The target is chorismate mutase from Actinomycetes.

Target sequence: MNATVDGEKPKTEQTSPEEAAARIDDHRAEIDRLDAEILRLVKRRAEVSREIGKARMAAGGPRIVYNREMDVLARYRELGPEGRELAMILLRLGRGRLGH

Starting minibinder: DEDDEEQEDKILFLKLLLEIVDEDIDEIEDLLKKAKDKDGKKKLKELKKKFEDLKKQMKKKMDSGGKNISFEEIQKIQEAVNELEEELEEAQ

Predicted structure:
Amino acid sequence: MNATVDGEKPKTEQTSPEEAAARIDDHRAEIDRLDAEILRLVKRRAEVSREIGKARMAAGGPRIVYNREMDVLARYRELGPEGRELAMILLRLGRGRLGH
Amino acid sequence: DEDDEEQEDKILFLKLLLEIVDEDIDEIEDLLKKAKDKDGKKKLKELKKKFEDLKKQMKKKMDSGGKNISFEEIQKIQEAVNELEEELEEAQ
């Protein structure tokens, strides 16, 4: 007796628990790499922003600049309300503290 | 609606500016703890009151929902903060 081949619909092969676990591990490894890169970029952004702020204040300007802060907030609107929260965090990290 | 989003962003900017004012008030309180000169203490207390008054004005604007906040009003507030920070810098 020939077994019926399951080919009536194209679909992904049935995933074993071992195959699902491996896919999860691969995704977790990618998340870890993404998180490392995000952290690196956030730290660099804060450094650059603080240097800009120092130069601006040395020239007699304000600690934060309305048009610049508004541009950042607008850029992160794409991510919705969480994007605004993220932008606020980035702006706070980049502002630094007076004299410190 | 872009107008509503812009007003929300204006309120967030005022929130950032308010955080700066709070940091400056904390700095003045630290300076008052170290001050030895009676005239210097008086000047720092007067400056702290100016920051606190500005903080009250900013909070009133934010509490009104921000829908009537114009760019010009934000500029005035930012200029007021900058002027008080210059006074704080001179007092150190």

Every structure and binding outcome described here was predicted by computer, not measured.

## Mutant 1: Glu5Asn/Ile20Ala/Gly65Glu

In the starting binder, Glu5 formed a salt bridge with target Arg77, Ile20 lay against target Arg63, Ile64 and Arg95, and Gly65 sat in a loop without lasting contacts. With these swaps, computed binding went down. Asn5 traded the bridge for hydrogen bonds to target Arg84, while Ala20 hardly reached its neighbours, so lost charge pairing and packing may both have contributed.

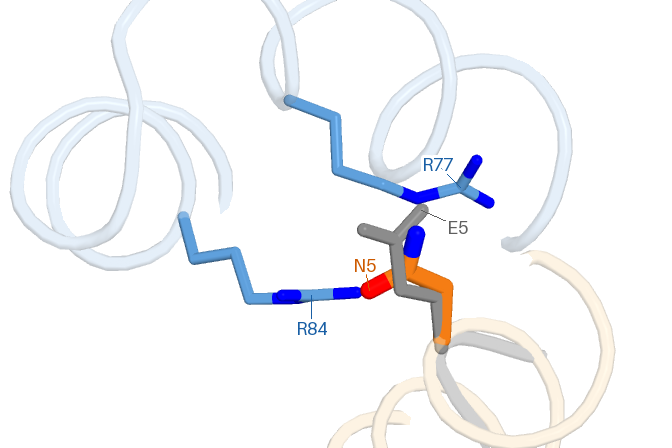
Glu5Asn beside target Arg77 and Arg84, with the old side chain gray, the new one orange and target residues blue. Here and below, any dashes link polar atoms that lie close in one sampled model; the text counts only contacts that most of the models share.

## Mutant 2: Asp9Phe/Leu16Met

On the binder's first helix, Asp9 touched target Met70 and Leu73 and paired with Arg77 and Arg84, while Leu16 met target Met88 and Leu91. The predicted effect was about neutral, and the starting design stayed. Phe9 added target Ala74, and Met16 added target Ile64, Glu69 and Leu73, perhaps offsetting the lost salt bridges.

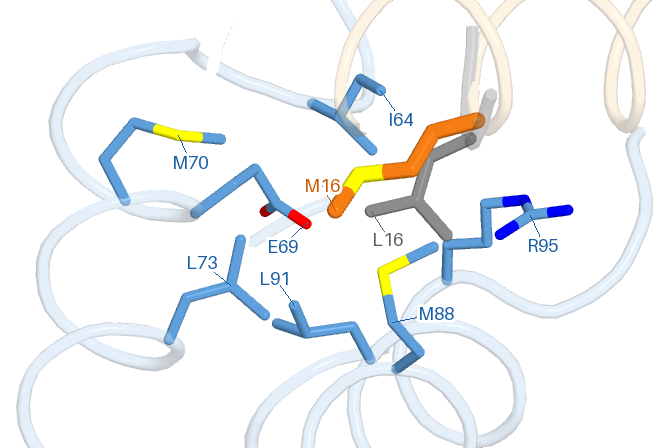
Leu16Met among target Ile64, Glu69, Leu73, Met88 and Leu91.

## Mutant 3: Asp9Glu/Phe13Arg/Glu27Asn

Binder Asp9 bridged to target arginines, Phe13 rested on target Ile64, Tyr66 and Glu69, and Glu27 grazed target His100. This mutant was less likely to bind, by the model. The binder shifted, Glu9 made no salt bridges, and Arg13 settled against target Met70. A charge probably suited the ring's former site poorly.

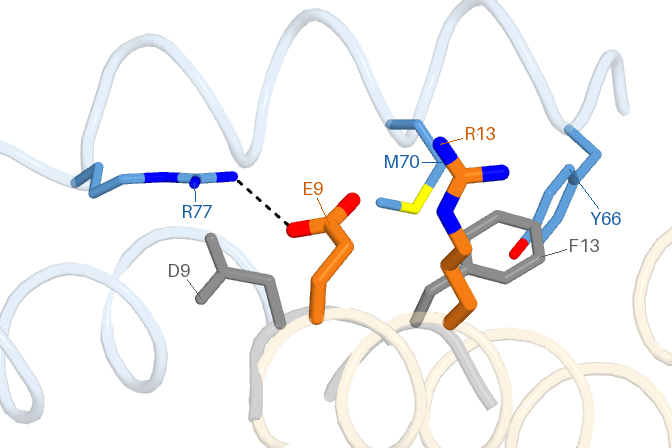
Phe13Arg and Asp9Glu near target Tyr66, Met70 and Arg77, with the old binder overlaid on the new pose.

## Mutant 4: Leu12Val/Glu85Arg

Binder Leu12 contacted target Leu73, Arg84 and Met88, and Glu85, on the binder's third helix, paired with target Arg63. The modelled interface deteriorated. Val12 kept the same partners, but Arg85 put a positive charge beside target Arg63, making repulsion the likelier cause.

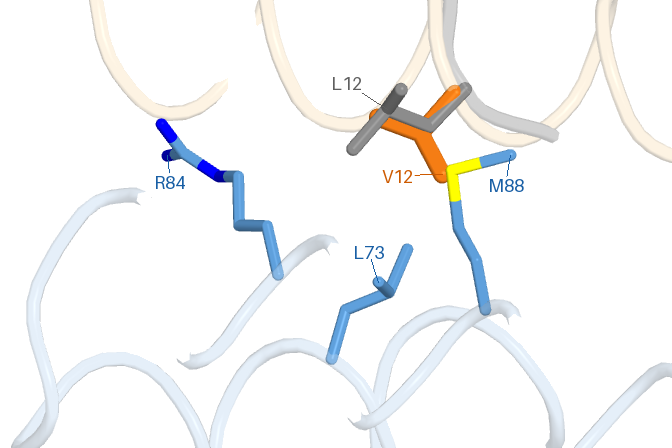
Leu12Val against target Leu73, Arg84 and Met88.

## Mutant 5: Asp9Glu/Phe71Val

Binder Asp9 linked target Arg77 and Arg84, while Phe71 leaned on target Tyr66. The swaps were predicted to strengthen binding, and this became the best design so far. Glu9 kept the Arg77 bridge, Val71 still touched Tyr66, and binder Gln78 moved its hydrogen bond from the backbone of target Ile64 to that of Tyr66. The smaller valine may have let the third helix settle differently, though neither swap was tested alone.

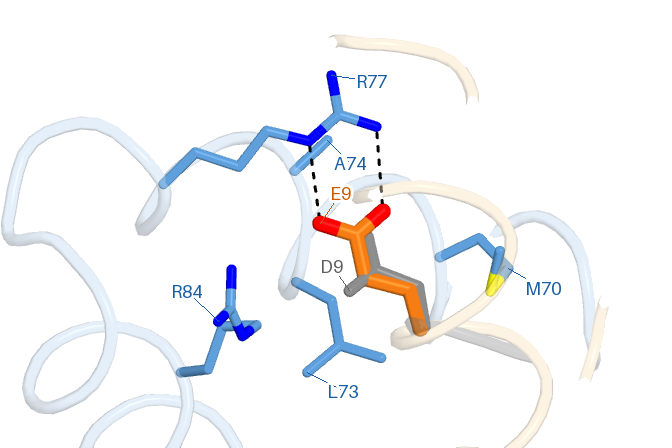
Asp9Glu with target Met70, Leu73, Arg77 and Arg84.

## Mutant 6: Glu9Val/Phe13Trp/Ile74Arg

Binder Glu9 now paired with target Arg77, Phe13 covered target Ile64, Val65, Tyr66 and Glu69, and Ile74 also met that tyrosine. Computed binding fell sharply. The binder could not be placed reliably, leaving no contacts to explain why.

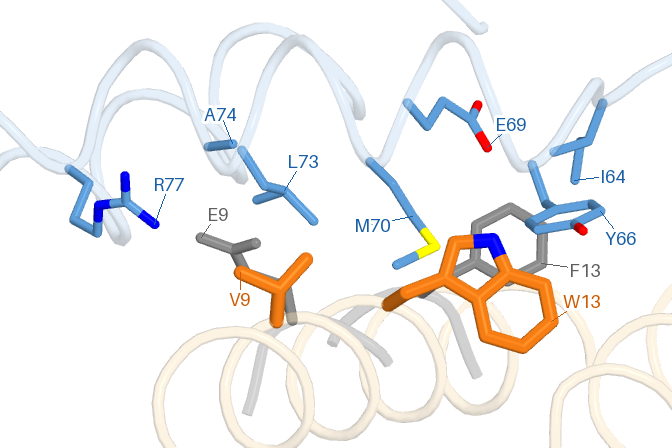
Phe13Trp and Glu9Val with target Ile64, Tyr66, Met70 and Arg77.

## Mutant 7: Glu9Phe/Lys10Leu/Phe13Val

The bridging Glu9 and well-packed Phe13 changed again, along with binder Lys10, which skimmed target Tyr66 and Met70. The predicted effect was strongly negative, and no trustworthy arrangement emerged. Losing the acid and the ring at 13 together may have removed too much anchoring.

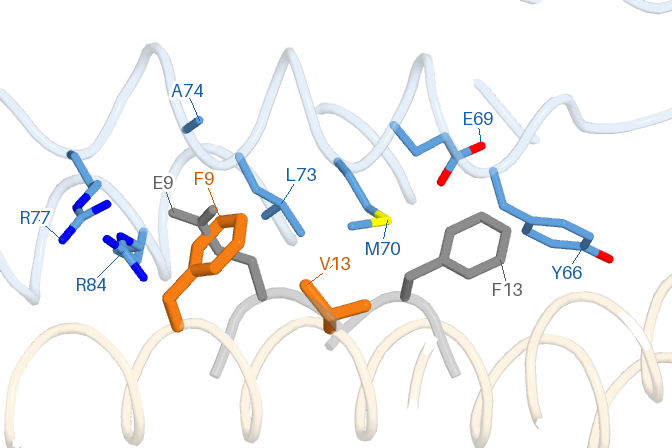
Glu9Phe and Phe13Val with target Tyr66, Glu69, Leu73 and Arg77.

## Mutant 8: Phe13Trp/Glu86Gln

Binder Phe13 sat against the target's Ile64–Tyr66 stretch, and Glu86 brushed target Gly60. These swaps were predicted to weaken binding. Gln86 drew closer to Gly60, but Trp13 missed target Val65, and binder Glu23 lost its bridge to target Arg63. The larger ring may have nudged the helix.

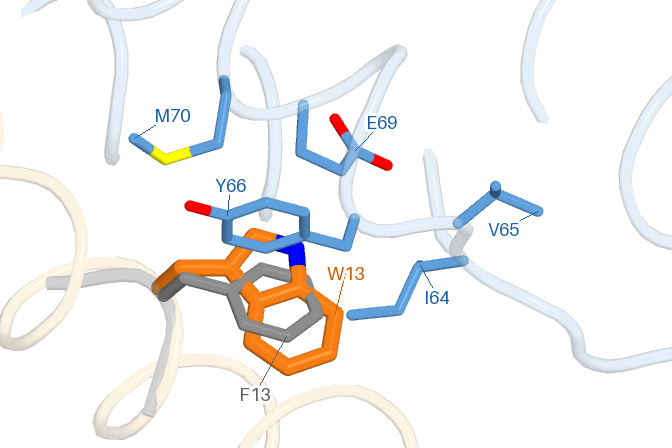
Phe13Trp beside target Ile64, Val65, Tyr66 and Glu69.

## Mutant 9: Glu19Asp/Gln92His

Binder Glu19 bridged target Arg92 and Arg95, whereas the terminal Gln92 had no stable partner. Computed binding declined. His92 stayed unengaged and Asp19 reached only Arg92, suggesting that the acid's length mattered as well as its charge.

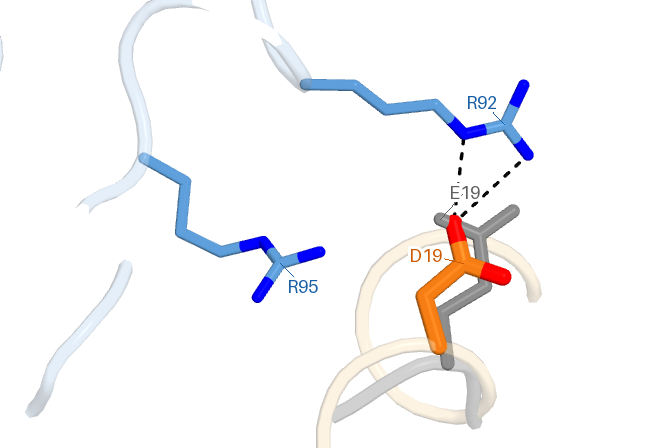
Glu19Asp with target Arg92 and Arg95.

## Mutant 10: Lys10Phe/Glu27His/Glu85Leu

On the binder, Lys10 lightly touched target Tyr66 and Met70, Glu27 was free, and Glu85 engaged target Arg63 and Leu98. The modelled interface deteriorated badly. Phe10 met Met70, and Leu85 lay against Arg63 without balancing its charge, which plausibly explains part of the loss.

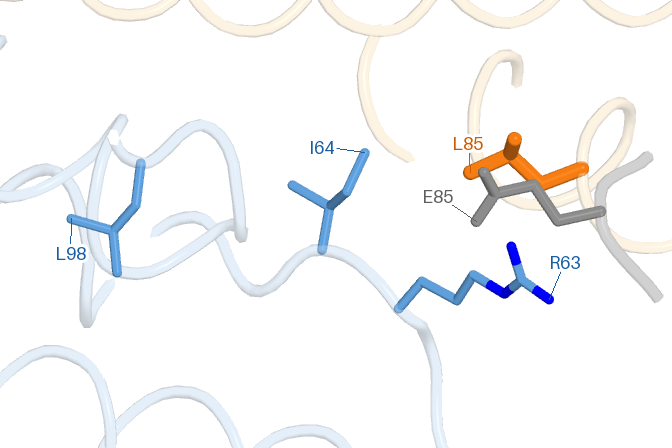
Glu85Leu near target Arg63, Ile64 and Leu98.

## Mutant 11: Glu9Met/Leu12Tyr

Binder Glu9 paired with target Arg77, and Leu12 sat among target Leu73, Arg84 and Met88. By the model, this mutant was far less likely to bind. Met9 gained target Ala74 but gave up the bridge. Tyr12 kept the same neighbours, though its bulk may have crowded them.

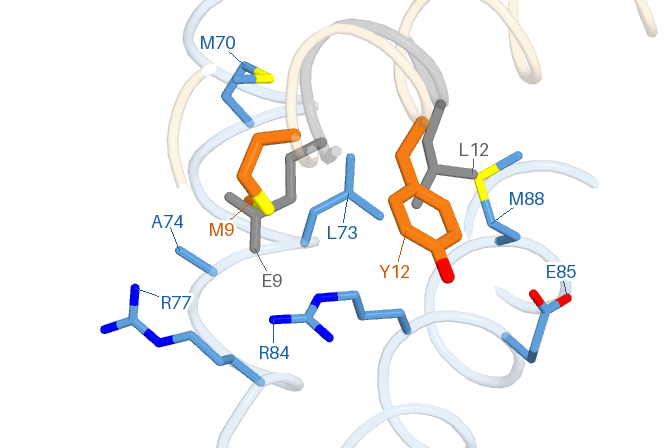
Glu9Met and Leu12Tyr with target Leu73, Arg77, Arg84 and Met88.

## Mutant 12: Glu9Thr/Ile20Val/Leu88Phe

Binder Glu9 held target Arg77, Ile20 touched target Arg63, Ile64 and Arg95, and Leu88 met target Leu98. The predicted effect was negative. Phe88 kept its partner, but Thr9 lost the salt bridge and Val20 lost Arg63, so the shorter side chains were the likelier problem.

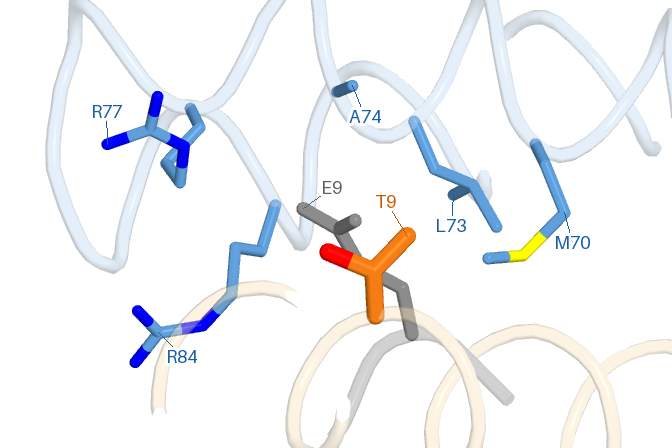
Glu9Thr beside target Met70, Leu73 and Arg77.

## Mutant 13: Lys10Glu/Glu23Arg

Two binder charges were reversed: Lys10, which grazed target Tyr66 and Met70, and Glu23, which bridged target Arg63 and Arg95. Computed binding dropped steeply. Glu10 remained peripheral, while Arg23 touched target Leu98 and sat near Arg63, probably turning attraction into repulsion.

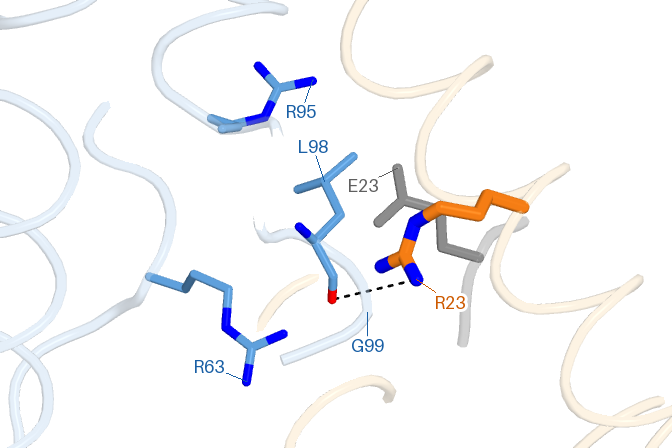
Glu23Arg with target Arg63, Arg95 and Leu98.

## Mutant 14: Leu17Phe/Gln92Lys

Binder Leu17 rested on target Ile64, and Gln92 made no lasting contact. The pair of swaps was predicted to weaken binding greatly. Phe17 still met Ile64 and Lys92 stayed free, although binder Asp24 lost its bridge to target Arg63. The contacts do not fully explain so large a loss.

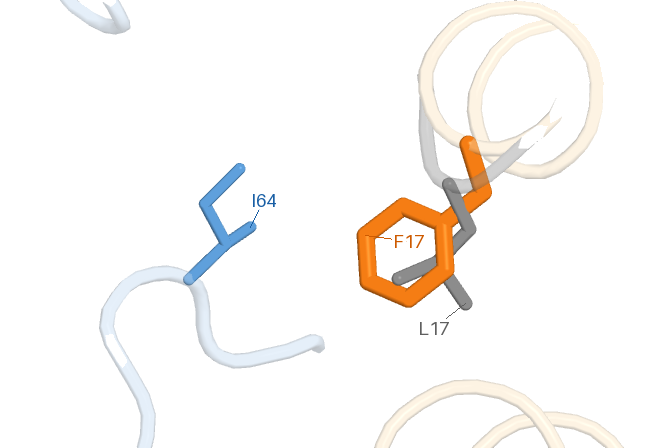
Leu17Phe against target Ile64.

## Mutant 15: Glu9Asp/Ile74Val/Glu89Lys

Binder Glu9, Ile74 and Glu89 engaged target Arg77, Tyr66 and Leu98, respectively. Computed binding was essentially unchanged, and the swaps were not kept. All three retained their partners, and Asp9 also bridged target Arg84, suggesting that either acid served there.

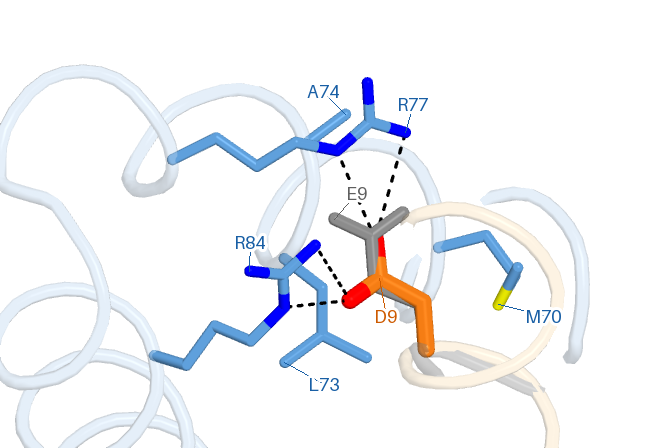
Glu9Asp with target Met70, Leu73, Arg77 and Arg84.

## Mutant 16: Lys15Leu/Glu19Arg/Glu23Pro

Binder Lys15 touched target Met88 near Arg92, while Glu19 and Glu23 between them bridged target Arg63, Arg92 and Arg95. The mutant was much less likely to bind, by the model, which found no dependable placement. Likely causes were arginine facing arginines and proline disrupting the helix.

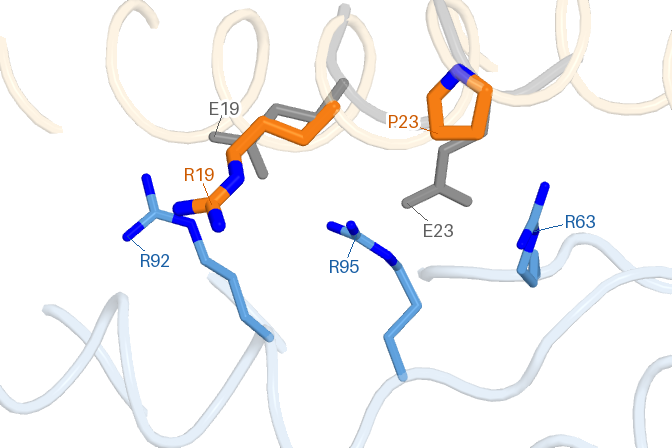
Glu19Arg and Glu23Pro overlaid on the earlier pose, near target Arg63, Arg92 and Arg95.

## Mutant 17: Leu12Ala/Leu16Ile/Gln78Tyr

Binder Leu12 contacted target Leu73, Arg84 and Met88, and Leu16 met target Met88 and Leu91. Binder Gln78 touched target Pro62 and hydrogen-bonded to the Tyr66 backbone. The modelled interface improved, making this the best design so far.

Ala12 kept its neighbours and Ile16 retained only Met88. Tyr78 lay along target Ile64, Val65 and Tyr66, hydrogen-bonding to the backbones of Ile64 and Tyr66. A ring tipped with a hydroxyl suits an exposed loop and may explain the gain, although the swaps were not separated.

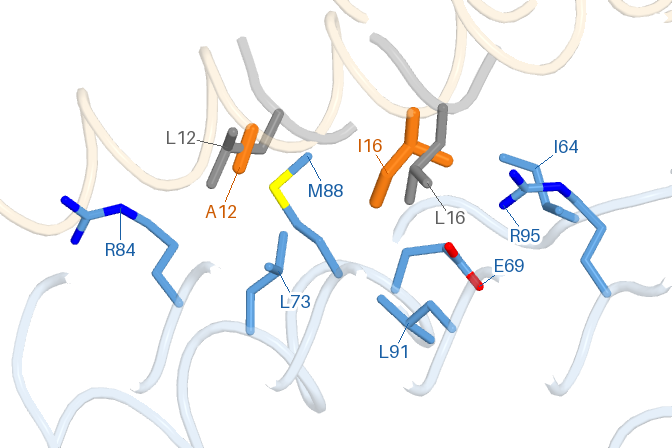
Leu16Ile and Leu12Ala with target Leu73, Arg84, Met88 and Leu91.

## Mutant 18: Glu19Val/Glu23Asn/Glu27Arg

Binder Glu19 paired with target Arg92 and Arg95, Glu23 paired with target Arg63, and Glu27 had no regular partner. The predicted effect was severely negative. Val19 and Asn23 scarcely reached the target, and Arg27 approached Arg63, so the helix presumably no longer complemented this positive patch.

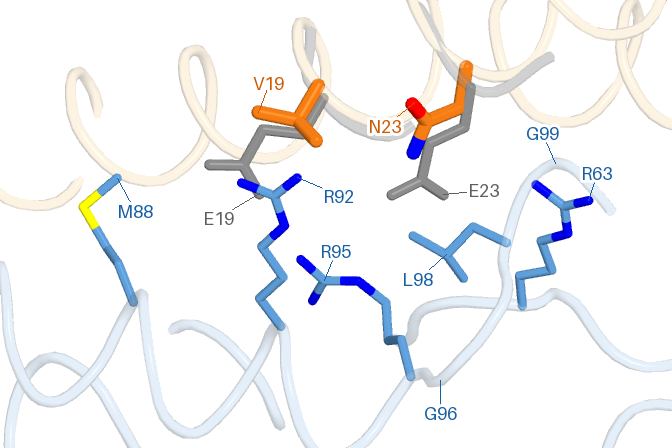
Glu19Val and Glu23Asn near target Arg63, Arg92, Arg95 and Leu98.

## Mutant 19: Ile74Ala/Gln75Lys

Binder Ile74 and Gln75 both leaned on target Tyr66. Computed binding held roughly steady, and the best design so far stayed. Lys75 kept the contact while Ala74 nearly lost it, suggesting that bulk at 74 was dispensable.

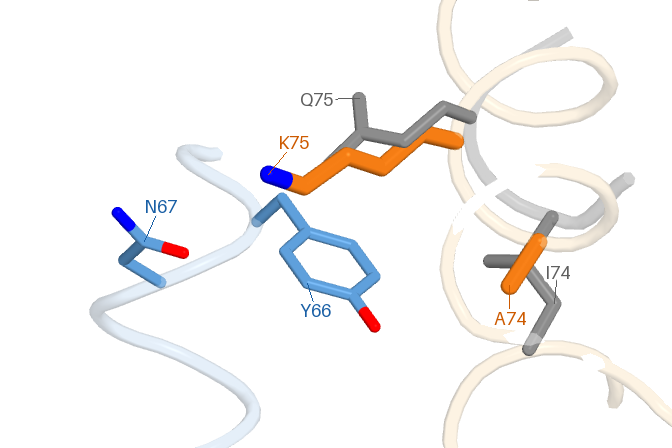
Gln75Lys and Ile74Ala beside target Tyr66 and Asn67.

## What the predictions favor

The overall best was mutant 17, carrying Asp9Glu/Leu12Ala/Leu16Ile/Phe71Val/Gln78Tyr. By the model, it was far more likely to bind than the starting design, and its interface was confidently predicted.

Final sequence: DEDDEEQEEKIAFLKILLEIVDEDIDEIEDLLKKAKDKDGKKKLKELKKKFEDLKKQMKKKMDSGGKNISVEEIQKIYEAVNELEEELEEAQ

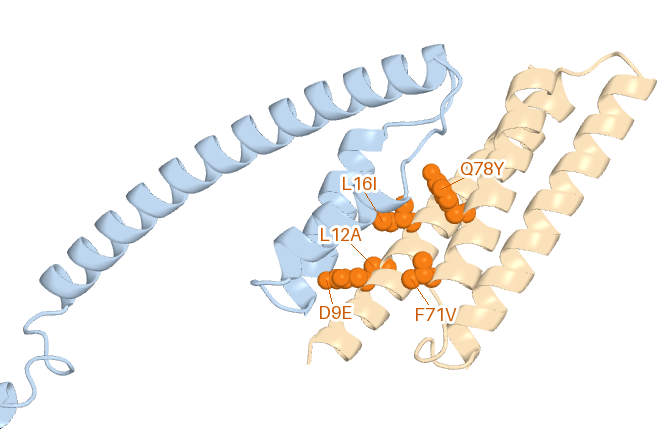
The final complex, with the target pale blue, the binder pale orange and side chains that differ from the start as orange spheres.

The predictions favor acids facing this target's arginines: binder Glu19 for target Arg92 and Arg95, and binder Glu23, Asp24 and Glu85 around target Arg63. Either acid at binder position 9 pairs with target Arg77, although phenylalanine there was tolerated alongside Leu16Met.

Between the charges, they favor nonpolar side chains of fitting size: Phe13 against target Ile64 and Tyr66, Ile20 beside target Ile64 and Arg95, and alanine or leucine at 12. Position 16 appears more flexible. On the third helix, the best design uses Tyr78 to cover the target's Ile64–Tyr66 stretch and hydrogen-bond to its backbone.

Since the swaps always came in groups, the warnings are inferences. The predictions argue against positive charges at binder positions 19, 23 and 85, shorter side chains at 19 and 20, aromatic bulk at 12 and 17, proline within the first helix, and replacing Phe13.